Interviewer: The target is GTP cyclohydrolase from Burkholderiaceae: MLHIVISSYTPRSAELDARMPEHLAFLETYHRAGCFLLSGSKSTCDGGIVIAQTRTREELVEIMERDPLRRLGLLDYEIMGFAPNRRALALTEELFLSKGKMAQVLEHA

The starting binder is a nanobody: QVQLQESGGGLVQAGGSLRLSCAVSGITVSSAFMYWYRQAPGKQRELVAIIISSGGTGYADSAKGRFTISRDNTKNTVYLQMDNLKPEDTAVYYCNADRRLGSYWGQGTQVTVSS

Predicted complex (target, then binder):
């Protein structure tokens, strides 16, 4: 099961800016653990998107509740699960959607 | 009051196995996210494995297929089974507990893998 997480930050503030490094470290931890396959900023720059792989949506909620920005009330998020029934062939070897270590899950063009 | 005590480290030859233990008191392991990290001399501490409250696990690329994190809720203990050890696995291994209200670290246990 794959999940899309769409997050939104609260309006820009000194507190949000000061805590952003902790949020980025959180993302890196779960990327390194293989739970987050892909993440990036929304084009509107007011939040982010994560493609995550967990056994259940509830496990992903447990993880997201540990985000330092979420703990401080500076981030809200929504989760949509989906079955990756169709994908580009290049994604099959690495990821249902995507490179290097991602060659096993998300290694793709 | 929360204490984490790692054990099971030592000297082992390449290709060998070790099982690390983290005995926990003051909190319940099943109510926390439990982590193993390691730090080699002169290197930054790096994640090895995670087990979350529900029992889901995750592994760093360097650990996948060789290391297994598990826990025993009756002994309030977390384990890291390390198989097919390599010299690059040489490091101090740390147990870490993360709860909503705090993060706690053990003192570490040395693992040395000789070629």
């Amino acid at each position: 099961m794959l999940h899309i997480v769409i997050s939104s930050y609260t309006p820009r503030s000194a507190e949000l800016d000061a805590r952003m490094p902790e949020h980025l470290a959180f993302l890196e931890t779960y990327h390194r653990a293989g739970c987050f396959l892909l993440s990036g900023s929304k084009s509107t720059c007011d939040g982010g998107i994560v493609i995550a792989q967990t056994r259940t949506r509830e496990e992903l909620v447990e993880i997201m509740e540990r985000d330092p920005l979420r703990r401080l009330g500076l981030l809200d998020y929504e989760i949509m699960g989906f079955a990756p029934n169709r994908r580009a062939l290049a994604l099959t070897e690495e990821l249902f959607l995507s490179k290097g270590k991602m060659a096993q899950v998300l290694e793709h063009a | 009051q929360v204490q984490l005590q790692e054990s099971g480290g030592g000297l082992v030859q390449a290709g060998g196995s070790l099982r690390l233990s983290c005995a926990v008191s003051g909190i319940t392991v099943s109510s926390a996210f439990m982590y193993w990290y390691r730090q080699a001399p002169g290197k930054q501490r790096e994640l090895v494995a995670i087990i979350i409250s529900s029992g889901g696990t995750g592994y760093a690329d360097s650990a996948k297929g060789r290391f297994t994190i598990s826990r025993d809720n009756t002994k309030n203990t977390v384990y890291l089974q390390m198989d097919n050890l390599k010299p690059e696995d040489t490091a101090v291994y740390y147990c870490n507990a993360d709860r909503r209200l705090g993060s706690y670290w053990g003192q570490g246990t040395q693992v040395t893998v000789s070629s």

Designer: All structures and binding outcomes here are predicted from models of the complex, not measured.

Interviewer: Numbering the nanobody sequentially, what does S53T in CDR2 do?

Designer: S53 only grazes the target's E62 and R66. Predicted affinity is essentially unchanged, so the starting design remains the reference. T53 hydrogen-bonds to E62, but the binder's S54 loses a bond to that residue and other contacts slip, which may cancel the gain.

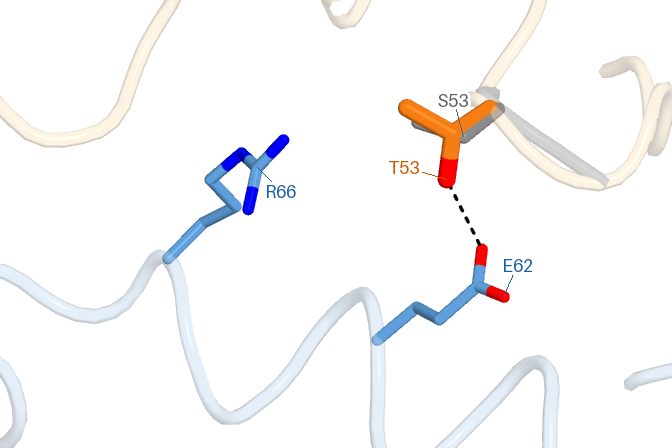
S53T beside target E62 and R66, with the old side chain gray, the new one orange and target residues blue. Only one of the repeated predictions is pictured each time, with dashes for its possible hydrogen bonds; the text counts only contacts that most of the models share.

Interviewer: And F33V/S54E/G56K?

Designer: F33, in CDR1, rests against target Y30, E62, I63 and R66. In CDR2, S54 hydrogen-bonds to E62, and G56 skims target R55 and E59. The calculation disfavors the combination and gives no reliable placement. A smaller residue at 33 or a glutamate facing E62 could be responsible, but the edits cannot be separated.

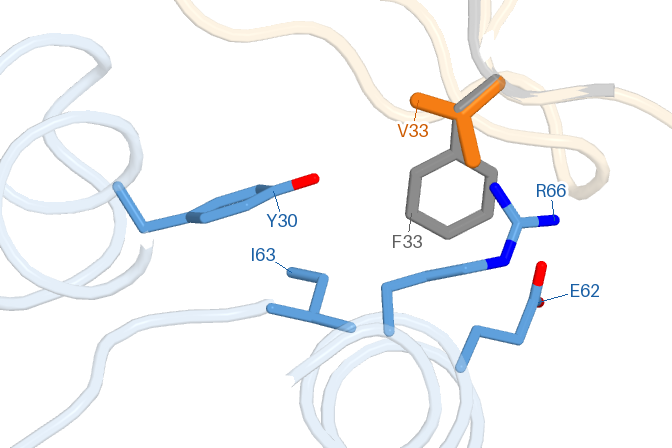
F33V laid onto the reference pose, with target Y30, E62, I63 and R66.

Interviewer: What about F33I alone?

Designer: It replaces the ring lying against those same target residues. Predicted affinity falls, and the binding position is uncertain. In this reference, isoleucine may not cover the surface that phenylalanine does.

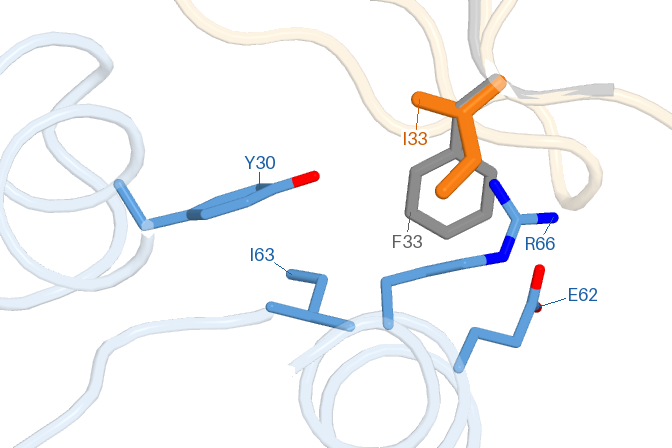
F33I laid onto the reference pose, with target Y30, E62, I63 and R66.

Interviewer: How does I52L fare?

Designer: I52, in CDR2, sits against E59, E62 and I63 on a target helix. The edit is computed to be unfavorable, with no dependable pose. Leucine is the same size but branches farther from the backbone, so shape probably matters here.

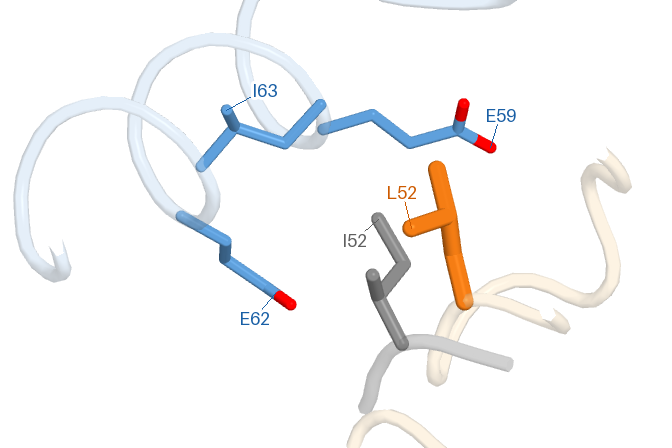
I52L with target E59, E62 and I63.

Interviewer: What happens with G56T/G58Y/S103R?

Designer: The CDR2 glycines make only glancing contact, G56 with target R55 and E59, and G58 with target A33. S103, in CDR3, has no steady partner. Predicted affinity rises sharply, and this design becomes the reference.

T56 hydrogen-bonds to R55 and E59 and leans on E59, Y58 lies against target C35 and I63, and R103 brushes target R71. The binder's L47 reaches target T29 and its R99 gains a backbone bond to R71, though binder residues 50, 52 and 54 shed some contacts. Filling the space beside the glycines plausibly helps, but no single edit can take the credit.

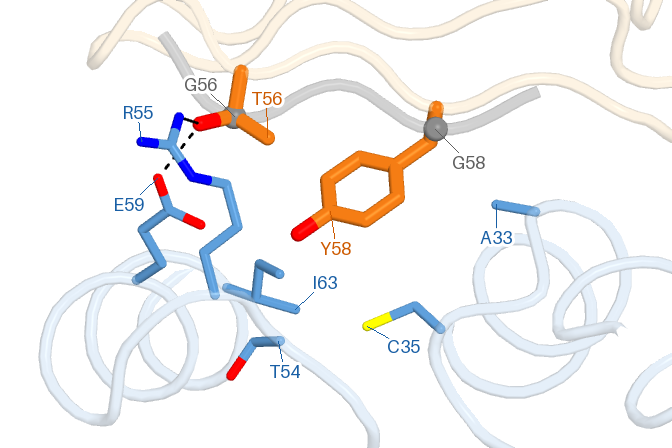
G58Y and G56T with target A33, C35, T54, R55, E59 and I63.

Interviewer: And A32P/I50V/Y59H?

Designer: The binder's A32, in CDR1, skims target R66. In CDR2, I50 presses on target Y30, while Y59 lightly touches target R32 and A33. The set is strongly disfavored by the calculation, and its placement is unreliable. Proline could distort the loop or valine loosen the fit against Y30, but neither is isolated.

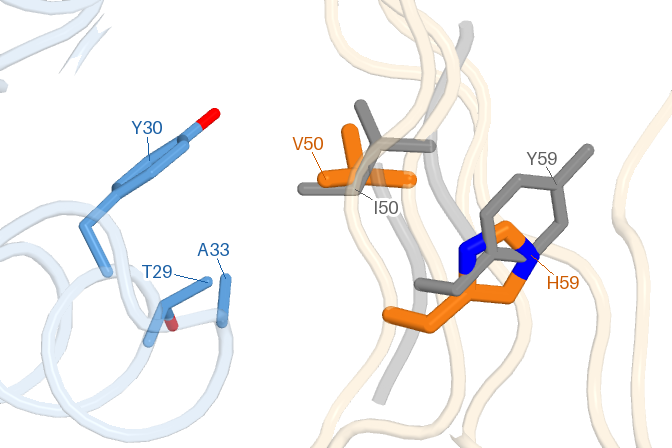
I50V and Y59H with target T29, Y30 and A33.

Interviewer: What does F33E do?

Designer: In this reference, F33 contacts target E62, I63 and R66. Predicted affinity drops steeply, with no trustworthy pose. Although glutamate could pair with R66, it would put a charge beside acidic E62 and nonpolar I63, probably a poor match.

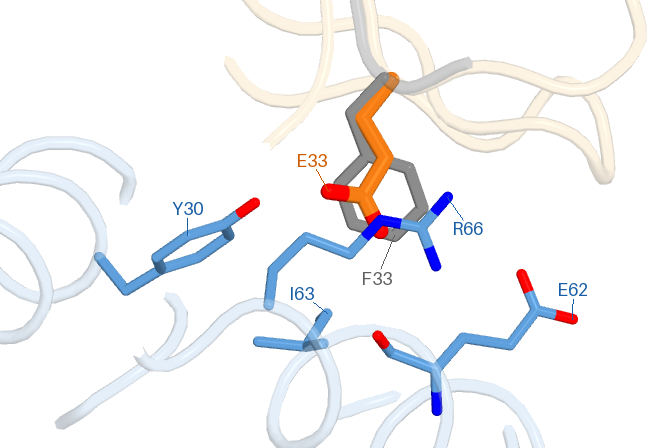
F33E laid onto the reference pose, with target Y30, E62, I63 and R66.

Interviewer: How about Y35F/Y58E/G102Q?

Designer: Y35, in CDR1, rests on target T29 and hydrogen-bonds to Y30. Y58 covers target C35 and I63, and G102, in CDR3, grazes R71. Together the edits are computed to be very unfavorable, leaving the pose unresolved. Removing the hydroxyl at 35 and putting a charge against a nonpolar patch are both possible causes.

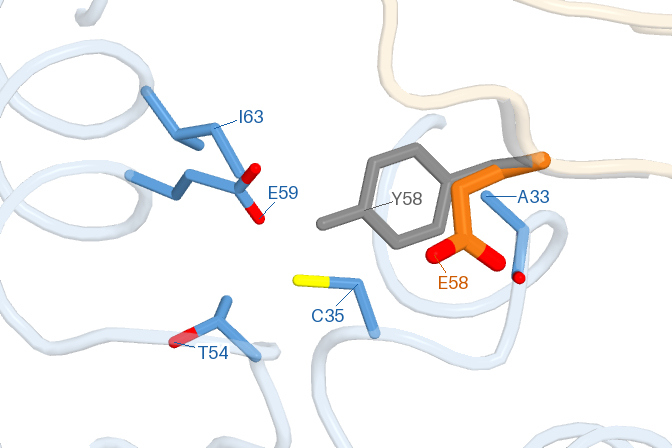
Y58E laid onto the reference pose, with target A33, C35, T54, E59 and I63.

Interviewer: And F33A?

Designer: This trims the side chain facing target E62, I63 and R66 to a methyl group. The calculation strongly disfavors it and cannot place the binder with confidence. Alanine probably leaves a gap against the helix.

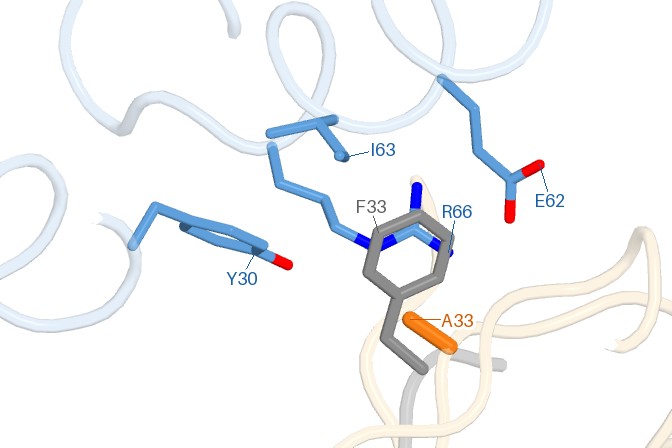
F33A with target Y30, E62, I63 and R66.

Interviewer: What about S31T?

Designer: S31, in CDR1, is only just in reach of target R66. Predicted affinity holds about level, and the reference stays. T31 makes the same faint contact, so its extra methyl apparently finds little to do.

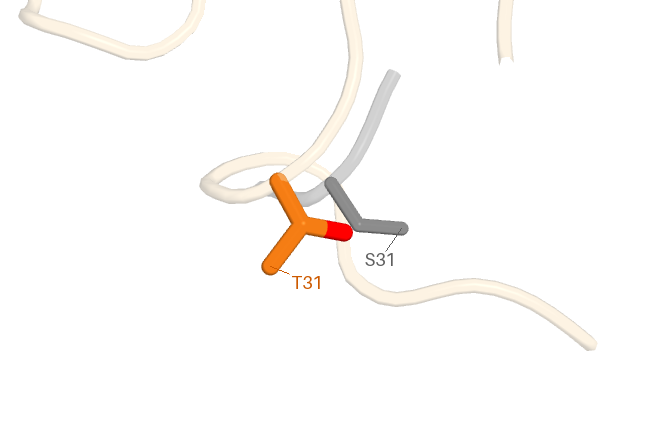
S31T, with no target residue close enough to be drawn.

Interviewer: How does D98L fare?

Designer: D98, in CDR3, forms a salt bridge with target R71. Predicted affinity falls a long way, and no reliable pose emerges. Leucine cannot pair with arginine's charge, which likely explains the loss.

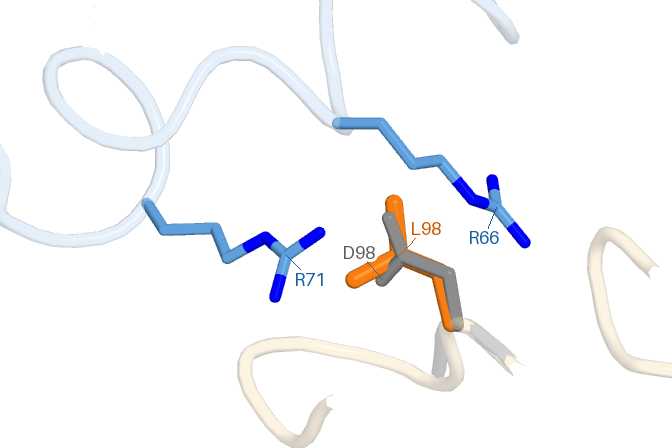
D98L laid onto the reference pose, with target R66 and R71.

Interviewer: And Y35E?

Designer: Y35 supplies contact with target T29 and a hydrogen bond to Y30. The edit is computed to be unfavorable. E35 scarcely reaches Y30 and keeps neither interaction, suggesting that tyrosine's ring and reach suit this spot.

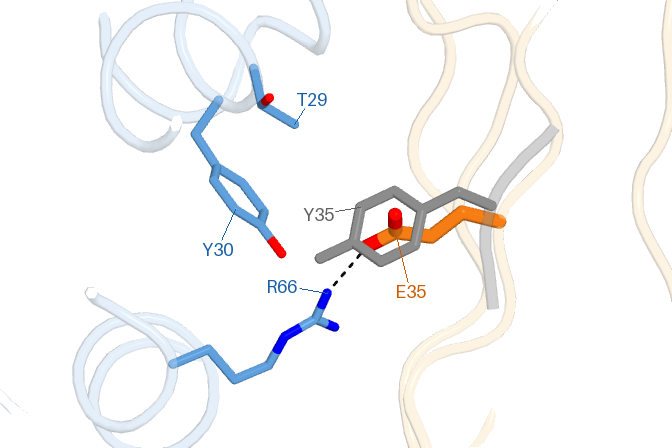
Y35E with target T29, Y30 and R66.

Interviewer: What happens with S53T/Y58G/R103S?

Designer: S53 now hydrogen-bonds to target E62, Y58 lies on C35 and I63, and R103 brushes R71. The design is heavily disfavored by the calculation. T53 keeps its bond, but G58 only skims target A33, S103 has no steady contact, and the binder's R99 loses its backbone bond to R71. Since S53T was neutral earlier, the reversions are the likelier cause, though their shares are unknown.

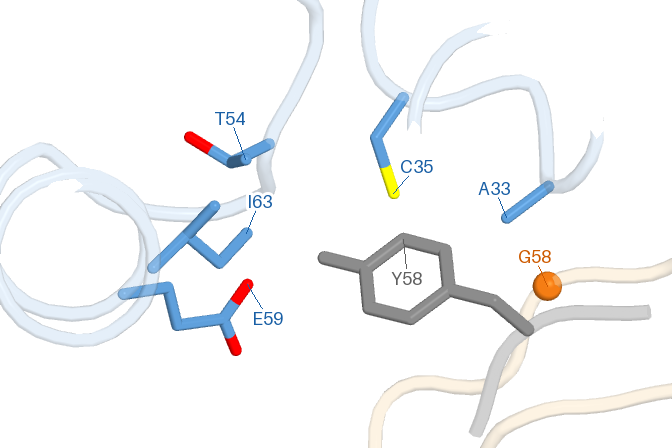
Y58G with target A33, C35, T54, E59 and I63.

Interviewer: What does L101T do?

Designer: L101, in CDR3, has no stable contact with the target. Predicted affinity rises, making this the new reference. T101 has no stable contact either. The binder's D98 now nestles against target R66, while T56 loses its packing with E59 and Y58 with I63. The loop may settle differently, but the contacts do not clearly explain the gain.

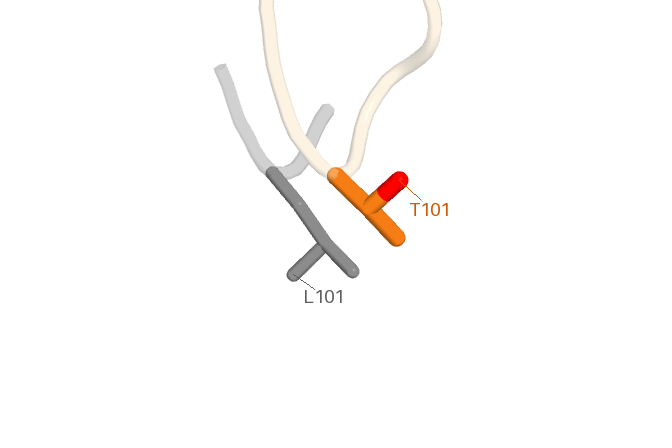
L101T, with no target residue close enough to be drawn.

Interviewer: And D98G?

Designer: Here D98 lies against target R66, makes a backbone hydrogen bond with it, and forms the salt bridge to R71. The edit is computed to be highly unfavorable, with an uncertain pose. Glycine and leucine both remove the carboxylate, so the charge pairing is probably important.

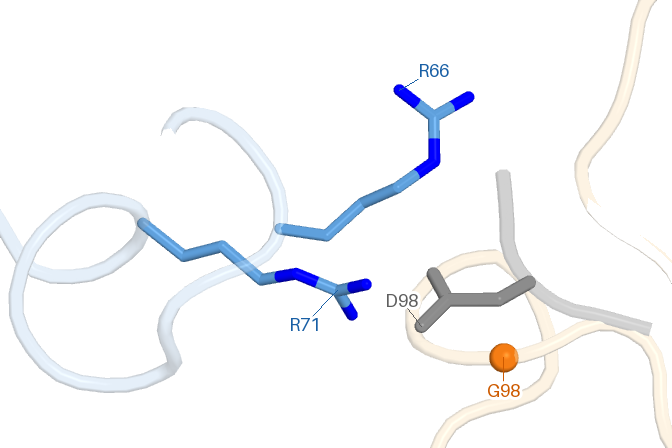
D98G laid onto the reference pose, with target R66 and R71.

Interviewer: How about F33Y?

Designer: F33 still meets target E62, I63 and R66. Predicted affinity falls sharply, and the placement is doubtful. Tyrosine adds only a hydroxyl, so the site may lack room for it or a partner to bond with.

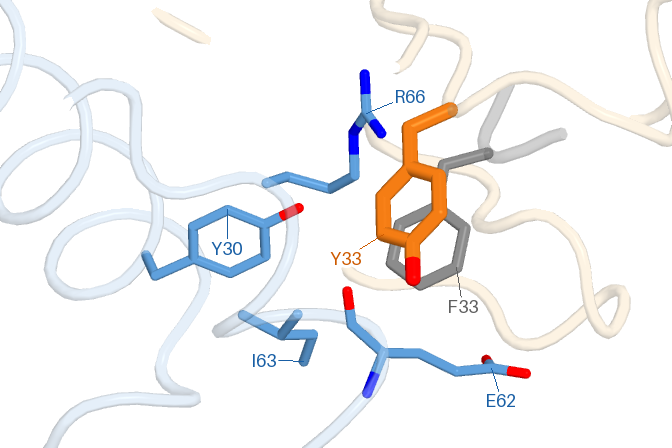
F33Y with target Y30, E62, I63 and R66.

Interviewer: What does F33I do in the current reference?

Designer: It again replaces the ring, here against target E62, I63 and R66. This time the calculation favors it, and it is carried forward. I33 keeps those contacts, while the binder's Y35 gains packing against Y30 and its S53 a backbone bond to E62. The same edit was disfavored in the starting design, so the intervening edits may have shifted the fit enough for a compact nonpolar residue to suit it.

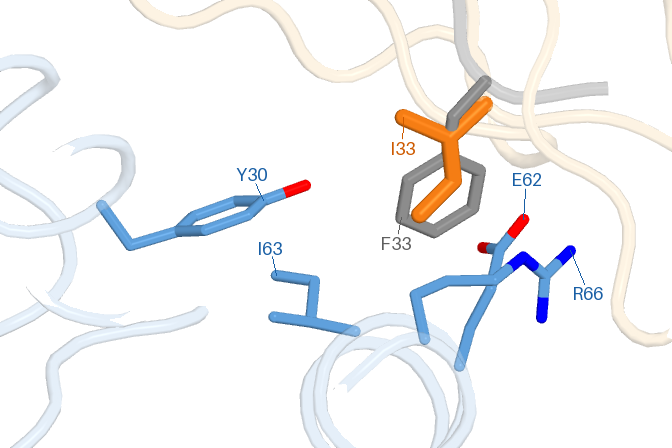
F33I with target Y30, E62, I63 and R66.

Interviewer: Which design is best overall?

Designer: The one carrying F33I/G56T/G58Y/L101T/S103R. Its modeled interface is confident, and its predicted affinity is far above that of the start: QVQLQESGGGLVQAGGSLRLSCAVSGITVSSAIMYWYRQAPGKQRELVAIIISSGTTYYADSAKGRFTISRDNTKNTVYLQMDNLKPEDTAVYYCNADRRTGRYWGQGTQVTVSS

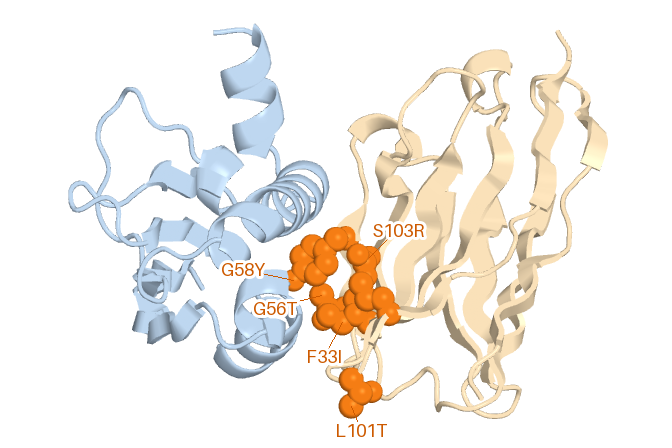
The final complex, with the target pale blue, the binder pale orange and side chains that differ from the start as orange spheres.

Interviewer: What does this target want from a binder?

Designer: The predictions favor a nonpolar residue at binder position 33 against target E62, I63 and R66, either isoleucine or phenylalanine depending on the rest of the design. They favor tyrosine at 35 bonding to Y30, isoleucine at 52 beside E59, and aspartate at 98, which in the final model pairs with both R66 and R71.

Around these, the best design offers the binder's S53, S54 and T56 as hydrogen-bond partners for target E62, E59 and R55. Its L47, I50 and Y58 cover the target's stretch from T29 to C35. In CDR3, R100 forms a salt bridge with target E65, and both R99 and R100 make backbone bonds to R71. Threonine at 101 is favored without a steady contact, while T56, Y58 and R103 are favored as a group.

The calculations argue against alanine, glutamate or tyrosine at 33, glutamate at 35, leucine at 52, and giving up the negative charge at 98.